# Substitutions in a minibinder against Enhances serine sensitivity

The target was the protein Enhances serine sensitivity, from Enterobacterales.

Target sequence: MSLSNGSVATEMEVPSGSRITLSQPEEQPSRLIDALSGLFKQHKPVRRAFLVMAHDKSLDEKPNLLIGLELSDAPTDHEINALIQEAGEVACEYLTEDESVDFCLLNENERGISHYLIQHTQPFYQRKLGSWLRDTIPVVNRE

Starting binder: SDLGIRVRARRRPDRRRRRGRRARSVEYELILYVSEDATPEEVRALLDRARRLPPSADRIGVSLVRVR

The two are predicted to dock like this:
């Protein structure tokens, strides 16, 4: 079922003017995921990253790949712009000319896509918070 | 409310590459989602974020999607 990351679709309930369907990709894009995970290690504001297929029938005929990014509390505009630009460059190396990838910034207090990803899916990247247990216990070199 | 910004990235067509300079290979479209039950504060915050995203040199469009 959804735990196996199969082709399980979840529709978000929306008014009649717009429909967004979330599902898991039939096959995980492991090379893309690995490349993005490597990039995110270099971008400190990224806490978690999630992957789904999203179909917004008001915009698209087919589902599109969506990467949800959970960021730290106060990233600068420069940090966000660099992240998105570099993530787009990485992702597009795995796309054909007719394909695209979407990025969105998640907010745990919002309904919809943010709520679904955070509550009902597993991230493909999660930063380990700094090691506060990595305190510097002095090493005494005396006798 | 269900507010959001989606940044769509795709390869820039060769046809749009600038002559004599290396153009970036990726272009972006900004898609804003605004639900009808969003508060004025929420909408204002979304628009403020949208003005700062994405990198303006590579942004080719902005789309607004109302979610009812």
């Amino acid at each position: 079922m959804s735990l196996s990351n199969g082709s399980v679709a979840t529709e978000m309930e929306v008014p009649s003017g717009s429909r967004i369907t979330l599902s898991q990709p039939e096959e995980q894009p492991s090379r893309l995921i690995d490349a993005l995970s490597g990039l995110f290690k270099q971008h400190k504001p990224v806490r978690r990253a999630f992957l789904v297929m999203a179909h917004d029938k008001s915009l698209d005929e087919k589902p599109n790949l969506l990467i949800g990014l959970e960021l730290s509390d106060a990233p600068t505009d420069h940090e966000i712009n660099a992240l998105i630009q570099e993530a787009g460059e990485v992702a597009c190396e795995y796309l054909t000319e007719d394909e695209s990838v979407d990025f969105c910034l998640l907010n745990e207090n919002e309904r919809g896509i943010s709520h679904y990803l955070i509550q009902h899916t597993q991230p493909f990247y999660q930063r380990k918070l700094g090691s506060w247990l990595r305190d510097t216990i002095p090493v005494v070199n005396r006798e | 409310s269900d507010l959001g910004i989606r940044v769509r990235a795709r390869r820039r067509p060769d046809r749009r590459r600038r002559r004599g300079r290396r153009a970036r290979s990726v272009e972006y479209e900004l898609i804003l989602y605004v639900s009808e039950d969003a508060t004025p504060e929420e909408v204002r915050a979304l628009l403020d974020r949208a003005r700062r995203l994405p990198p303006s040199a590579d942004r080719i469009g902005v789309s607004l999607v109302r979610v009812r």

All structures and outcomes were computational predictions, and none was confirmed by experiment.

## Binder strands against the target's helix and sheet

Candidate 1 changed Y to V at position 28 and R to Q at position 68. Against the starting binder, which served as the reference, the predicted effect on binding was strongly detrimental. In the binder's second strand, Y28 had rested on target G88 and hydrogen-bonded to the backbone of target Q85. Valine, short and lacking a hydroxyl, kept neither contact, and the binder shifted. Loop position 68 remained peripheral.

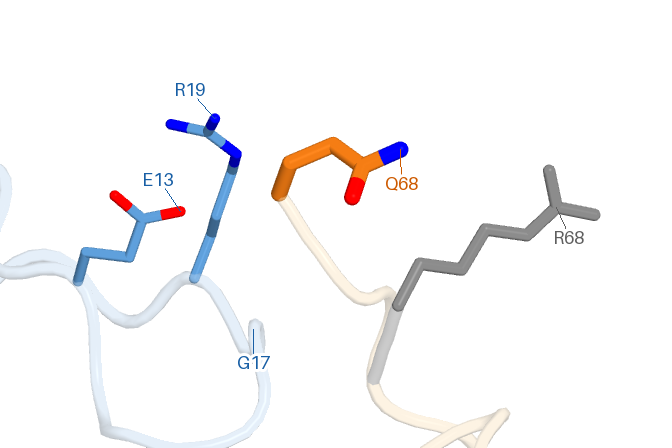
R to Q at position 68 near target E13, G17 and R19, with the old binder overlaid on the new pose (old side chain gray, new orange, target residues blue). The close-ups each come from a single predicted structure, whose polar contacts are dashed; the text counts only contacts that most of the models share.

Candidate 2, I to V at position 5 and D to E at position 37, yielded a binder predicted to grip about as firmly as the reference. Either side chain at position 5 only grazed target F103 and C104, and loop position 37 made no lasting contact. Neither substitution was kept.

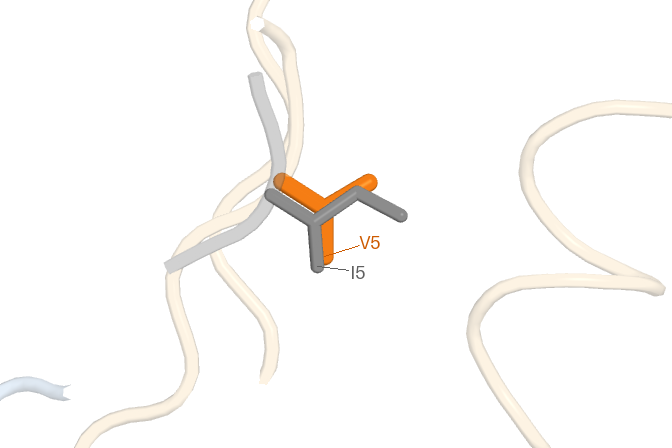
I to V at position 5, with no target residue near enough to draw.

With R to G at position 8 and D to P at position 37, candidate 3 was expected to bind far less strongly. In the first strand, binder R8 had formed salt bridges with target D60 and D102, which glycine cannot make. The binder shifted, and its V7 and A9 lost their backbone hydrogen bonds to target F103 and V101. Position 37 stayed uninvolved.

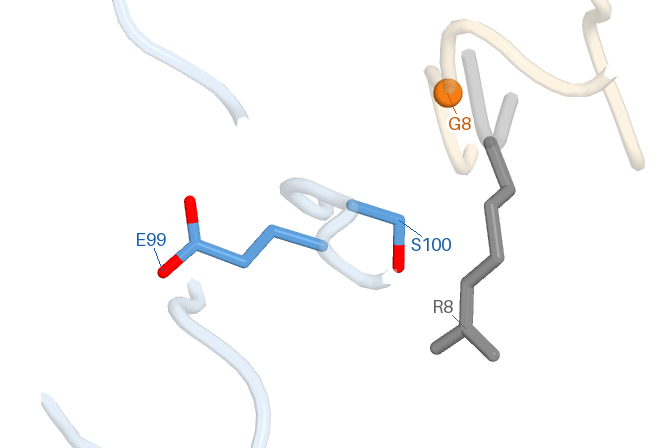
R to G at position 8 near target E99 and S100, with the old binder overlaid on the new pose.

Per the model, candidate 4, R to Q at position 6 and Y to E at position 33, probably lowered affinity. Neutral glutamine gave up the salt bridge to target D102, and glutamate lost the tyrosine's hydrogen bond to target D56. Both made the binder more negative beside acidic residues, so either could have been responsible.

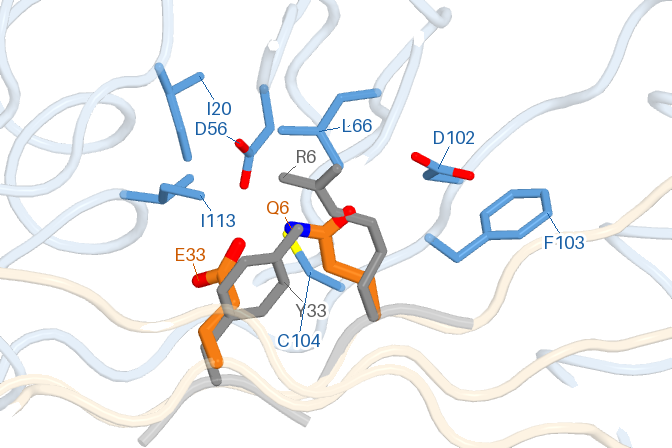
R to Q at position 6 and Y to E at position 33, with target residues including I20, D56 and D102.

In candidate 5, the computed effect of V to L at position 7 and R to K at position 11 was about neutral. Leucine preserved the packing against target I84 and the backbone bond to target F103. Lysine retained one of arginine's backbone partners, target C92, and position 11 gained contacts along target L95 to E99. These additions brought no clear benefit, and the reference stood.

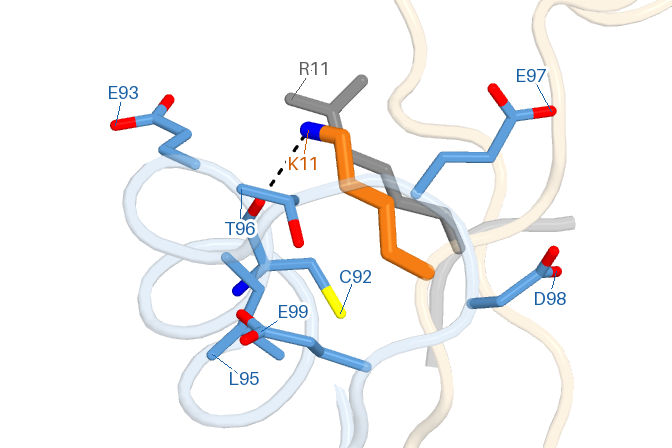
R to K at position 11 beside target C92 and the loop from L95 to E99.

Candidate 6, I to L at position 5 and R to G at position 8, gave a binder modelled to grip far less firmly. It could not be placed reliably, so its contacts were unknown. As in candidate 3, the arginine bridging target D60 and D102 was missing, which suggested that it helped anchor the strand.

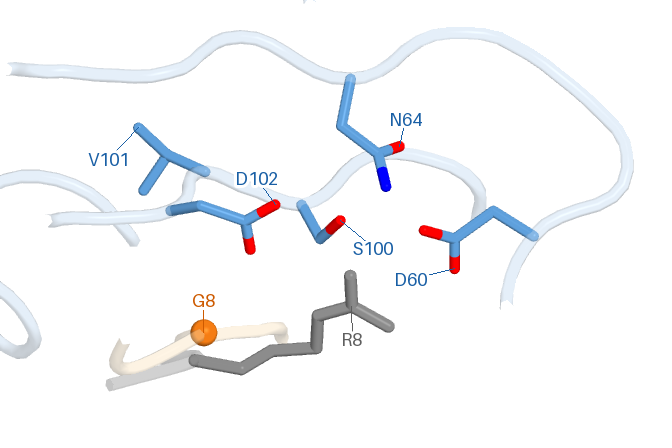
R to G at position 8, with target D60, N64 and S100 to D102.

Given I to K at position 5 and Y to G at position 28, candidate 7 was predicted to bind much more weakly. Again, no dependable arrangement emerged. Removing the ring that lay on target G88 was a plausible cause, although the new charge at position 5 could have contributed.

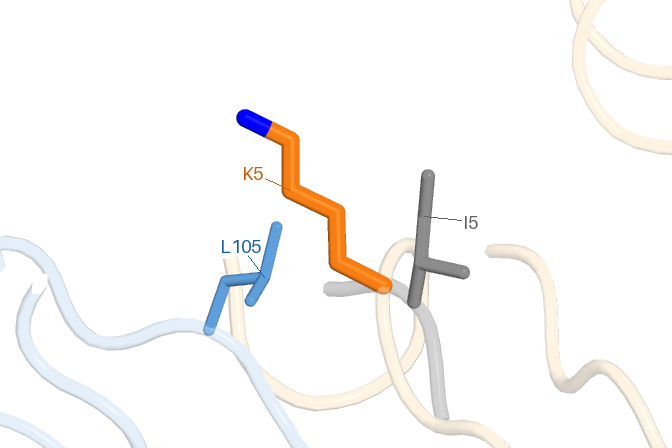
I to K at position 5 near target L105.

## The binder's helix and chain ends

According to the model, candidate 8, R to H at position 52 and P to T at position 55, probably left affinity unchanged and was not adopted. In the binder's helix, histidine still lay against target D77 and kept the backbone bond to target N81, but lost the salt bridge, which therefore seemed dispensable. Loop position 55 gave up only faint contacts.

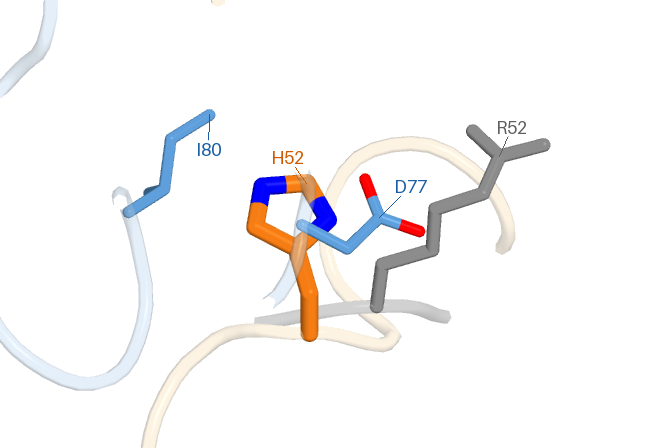
R to H at position 52 beside target D77 and I80.

The predicted effect of R to A at position 66 and R to Q at position 68, in candidate 9, was roughly neutral, and the reference stayed. Position 66 had no stable partner, while position 68 only brushed the target loop around G17. Tolerance of glutamine here pointed to the lost tyrosine as the likelier problem in candidate 1.

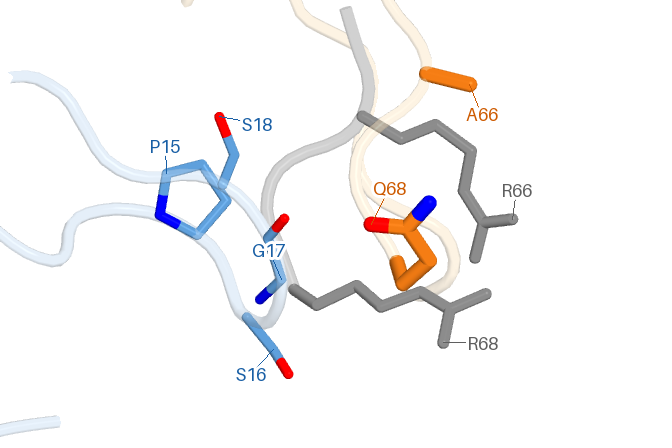
R to A at position 66 and R to Q at position 68 near target P15 to S18.

Candidate 10, D to A at position 2 and Y to I at position 28, produced a binder expected to hold less firmly than the reference. Alanine merely skimmed target S16. Isoleucine lost the tyrosine's contacts with target Q85 and G88, suggesting that hydrophobicity alone could not replace a long, flat side chain with a hydroxyl.

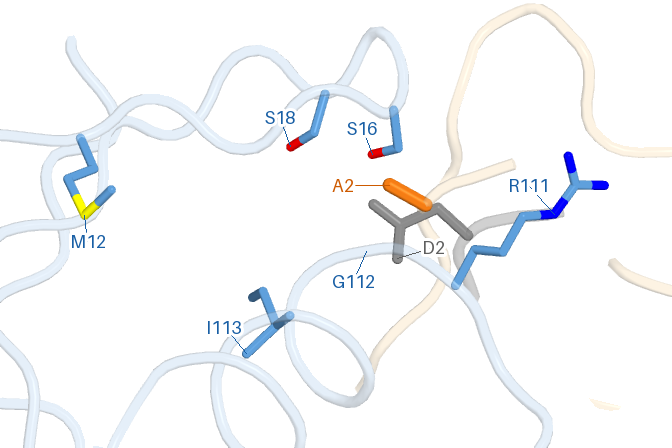
D to A at position 2, with target residues including S16, S18 and R111.

Edited by D to E at position 2 and R to K at position 8, candidate 11 was predicted to bind less strongly. Glutamate reached target R111, and lysine kept the salt bridges to target D60 and D102. Target D56 exchanged its hydrogen bond with binder Y33 for a salt bridge with binder R6. These contacts did not readily explain the decline.

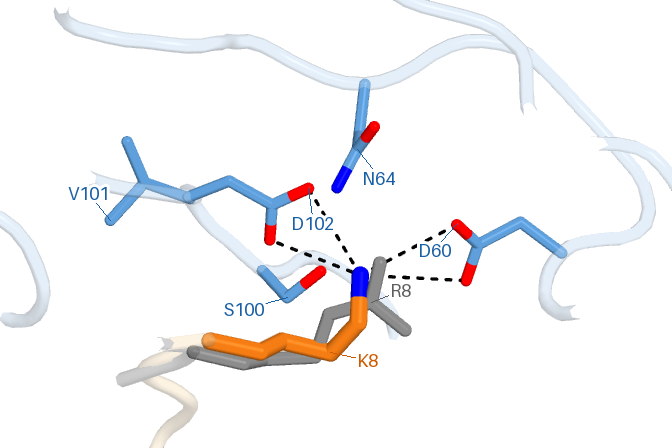
R to K at position 8, with target residues including D60, S100 and D102.

## Around target G88, C92 and S100

For candidate 12, the modelled effect of R to Y at position 24 and V to N at position 26 was detrimental. Binder V26 had covered G88, E89 and C92 on the target helix, whereas polar asparagine met only C92, perhaps suiting this surface less well. Loop position 24 also lost its light contact with target Q85 and E89.

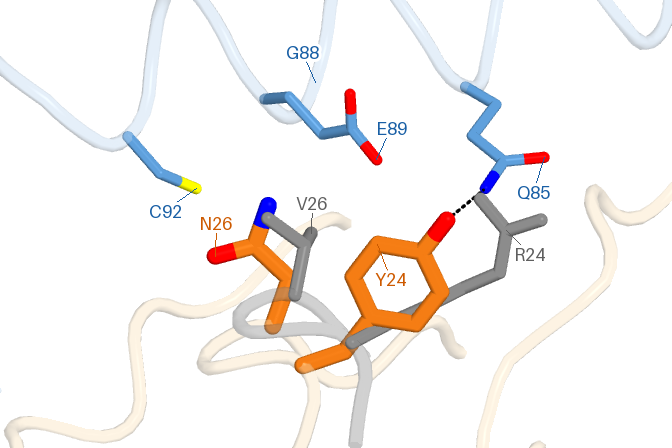
R to Y at position 24 and V to N at position 26 near target Q85, G88, E89 and C92.

Per the model, candidate 13, A to H at position 9 and P to Q at position 55, probably reduced affinity. Histidine kept the backbone bond to target V101 and pressed against target G88 and F103, while glutamine found no partner. The binder moved, its V26 left target G88 and E89, and its Y28 lost the bond to target Q85. The added bulk at position 9 may have displaced the second strand.

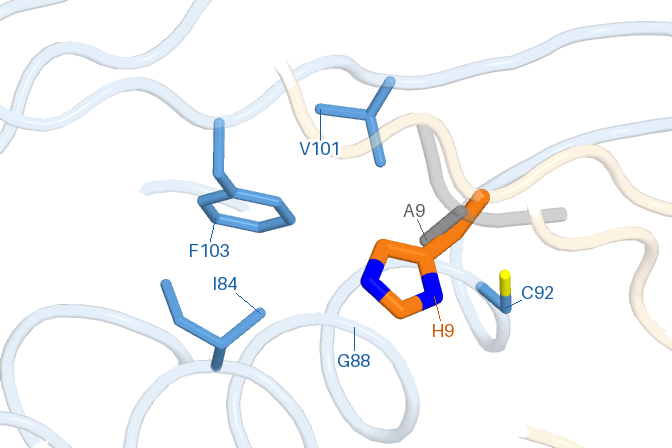
A to H at position 9 among target I84, G88, C92, V101 and F103.

In candidate 14, R to I at position 10 and R to A at position 68 had an essentially neutral predicted effect, and neither was retained. Isoleucine preserved the contact with target S100 and added target D98, so a charge seemed unnecessary there. Alanine removed only glancing contacts with target P15 and G17.

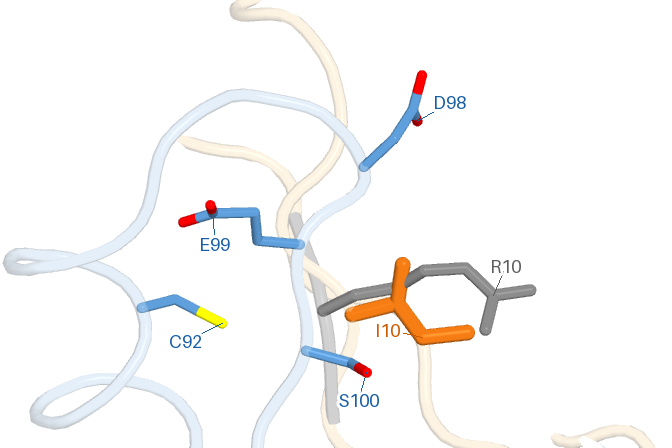
R to I at position 10 near target C92 and D98 to S100.

Candidate 15, R to V at position 12 and Y to V at position 28, yielded a binder computed to grip far less firmly. It had no reliable placement on the target. Binder R12 had made no consistent contact from its loop, so losing the tyrosine's hold on target Q85 and G88 was again the likelier explanation.

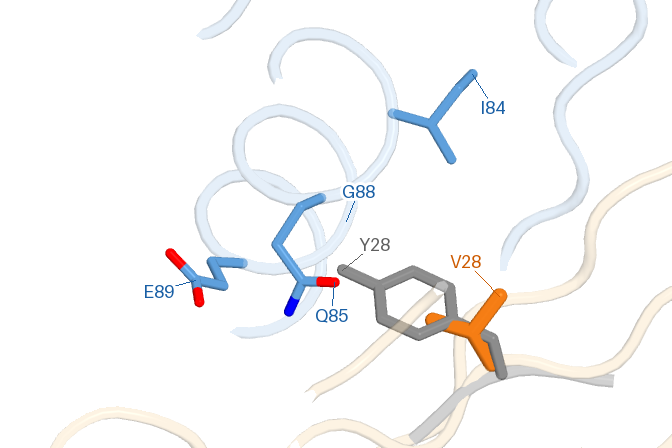
Y to V at position 28, with target I84, Q85, G88 and E89.

## Around target N81, I84 and F103

With G to Q at position 4 and P to V at position 54, candidate 16 was predicted to bind more strongly and became the reference. The new side chains made only light contacts, glutamine with target P15 and S114, and valine with target I84 as well as N81, which proline had also brushed. Binder L53 gained a backbone hydrogen bond to target N81. Replacing proline may have let that backbone adjust, or replacing glycine may have steadied the first strand, but neither was tested alone.

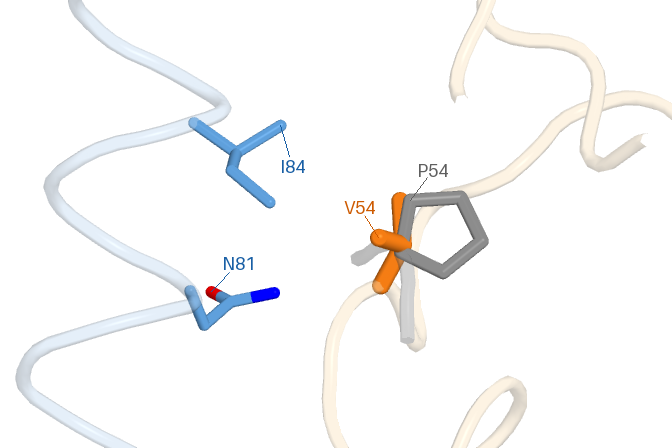
P to V at position 54 beside target N81 and I84.

Candidate 17 added L to F at position 3 and V to F at position 7 to this reference. Per the model, the pair probably boosted affinity, and both were kept. Position 3 still only grazed target E110. Binder F7 retained the backbone bond to target F103 and now packed against that residue as well as target I84, plausibly covering this hydrophobic patch more fully, although its contribution was not isolated. Binder R24 gained a salt bridge to target E89, and binder Y28 traded its bond to the backbone of target Q85 for one to I84.

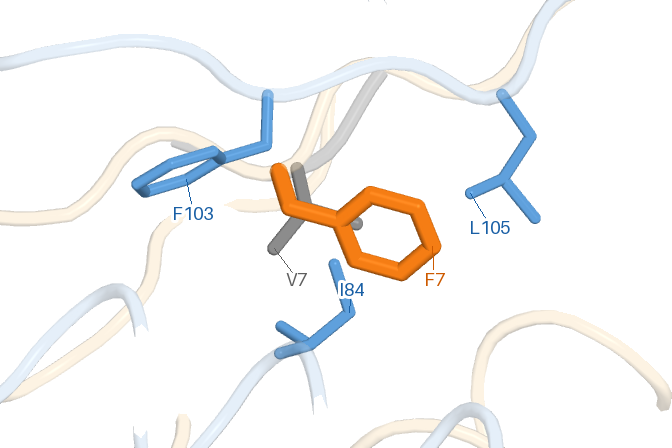
V to F at position 7 beside target I84, F103 and L105.

## The interface as a whole

Candidate 17 was the best design overall and was predicted to bind far better than the starting binder. It carried F3, Q4, F7 and V54.

Final binder: SDFQIRFRARRRPDRRRRRGRRARSVEYELILYVSEDATPEEVRALLDRARRLVPSADRIGVSLVRVR

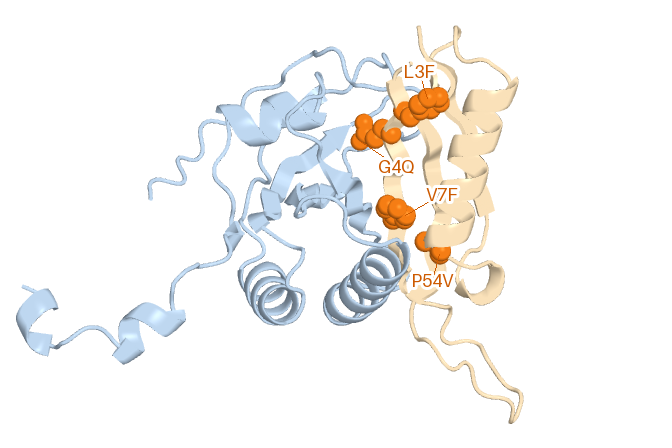
The whole final complex, with the target pale blue, the binder pale orange and side chains differing from the start as orange spheres.

The predictions favored a first strand paired through its backbone with target V101 and F103. Along it, they preferred arginines at binder positions 6 and 8, facing the acidic patch of target D60 and D102, a hydrophobic residue at position 7, with phenylalanine in the best design, and a small residue at position 9. On the second strand, they favored nonpolar V26 and aromatic Y28 against the target helix, with Y33 hydrogen-bonding to target D56. The best design also joined the backbone of binder L53 to target N81.

Binder positions 10, 11, 52, 66 and 68 tolerated the replacements tried. The predictions most consistently disfavored replacing binder Y28 or R8, with glycine at either site accompanying large losses. Less certainly, since each rested on one paired change, they argued against removing the charge at position 6, adding bulk at 9, placing a polar residue at 26 or placing an acid at 33.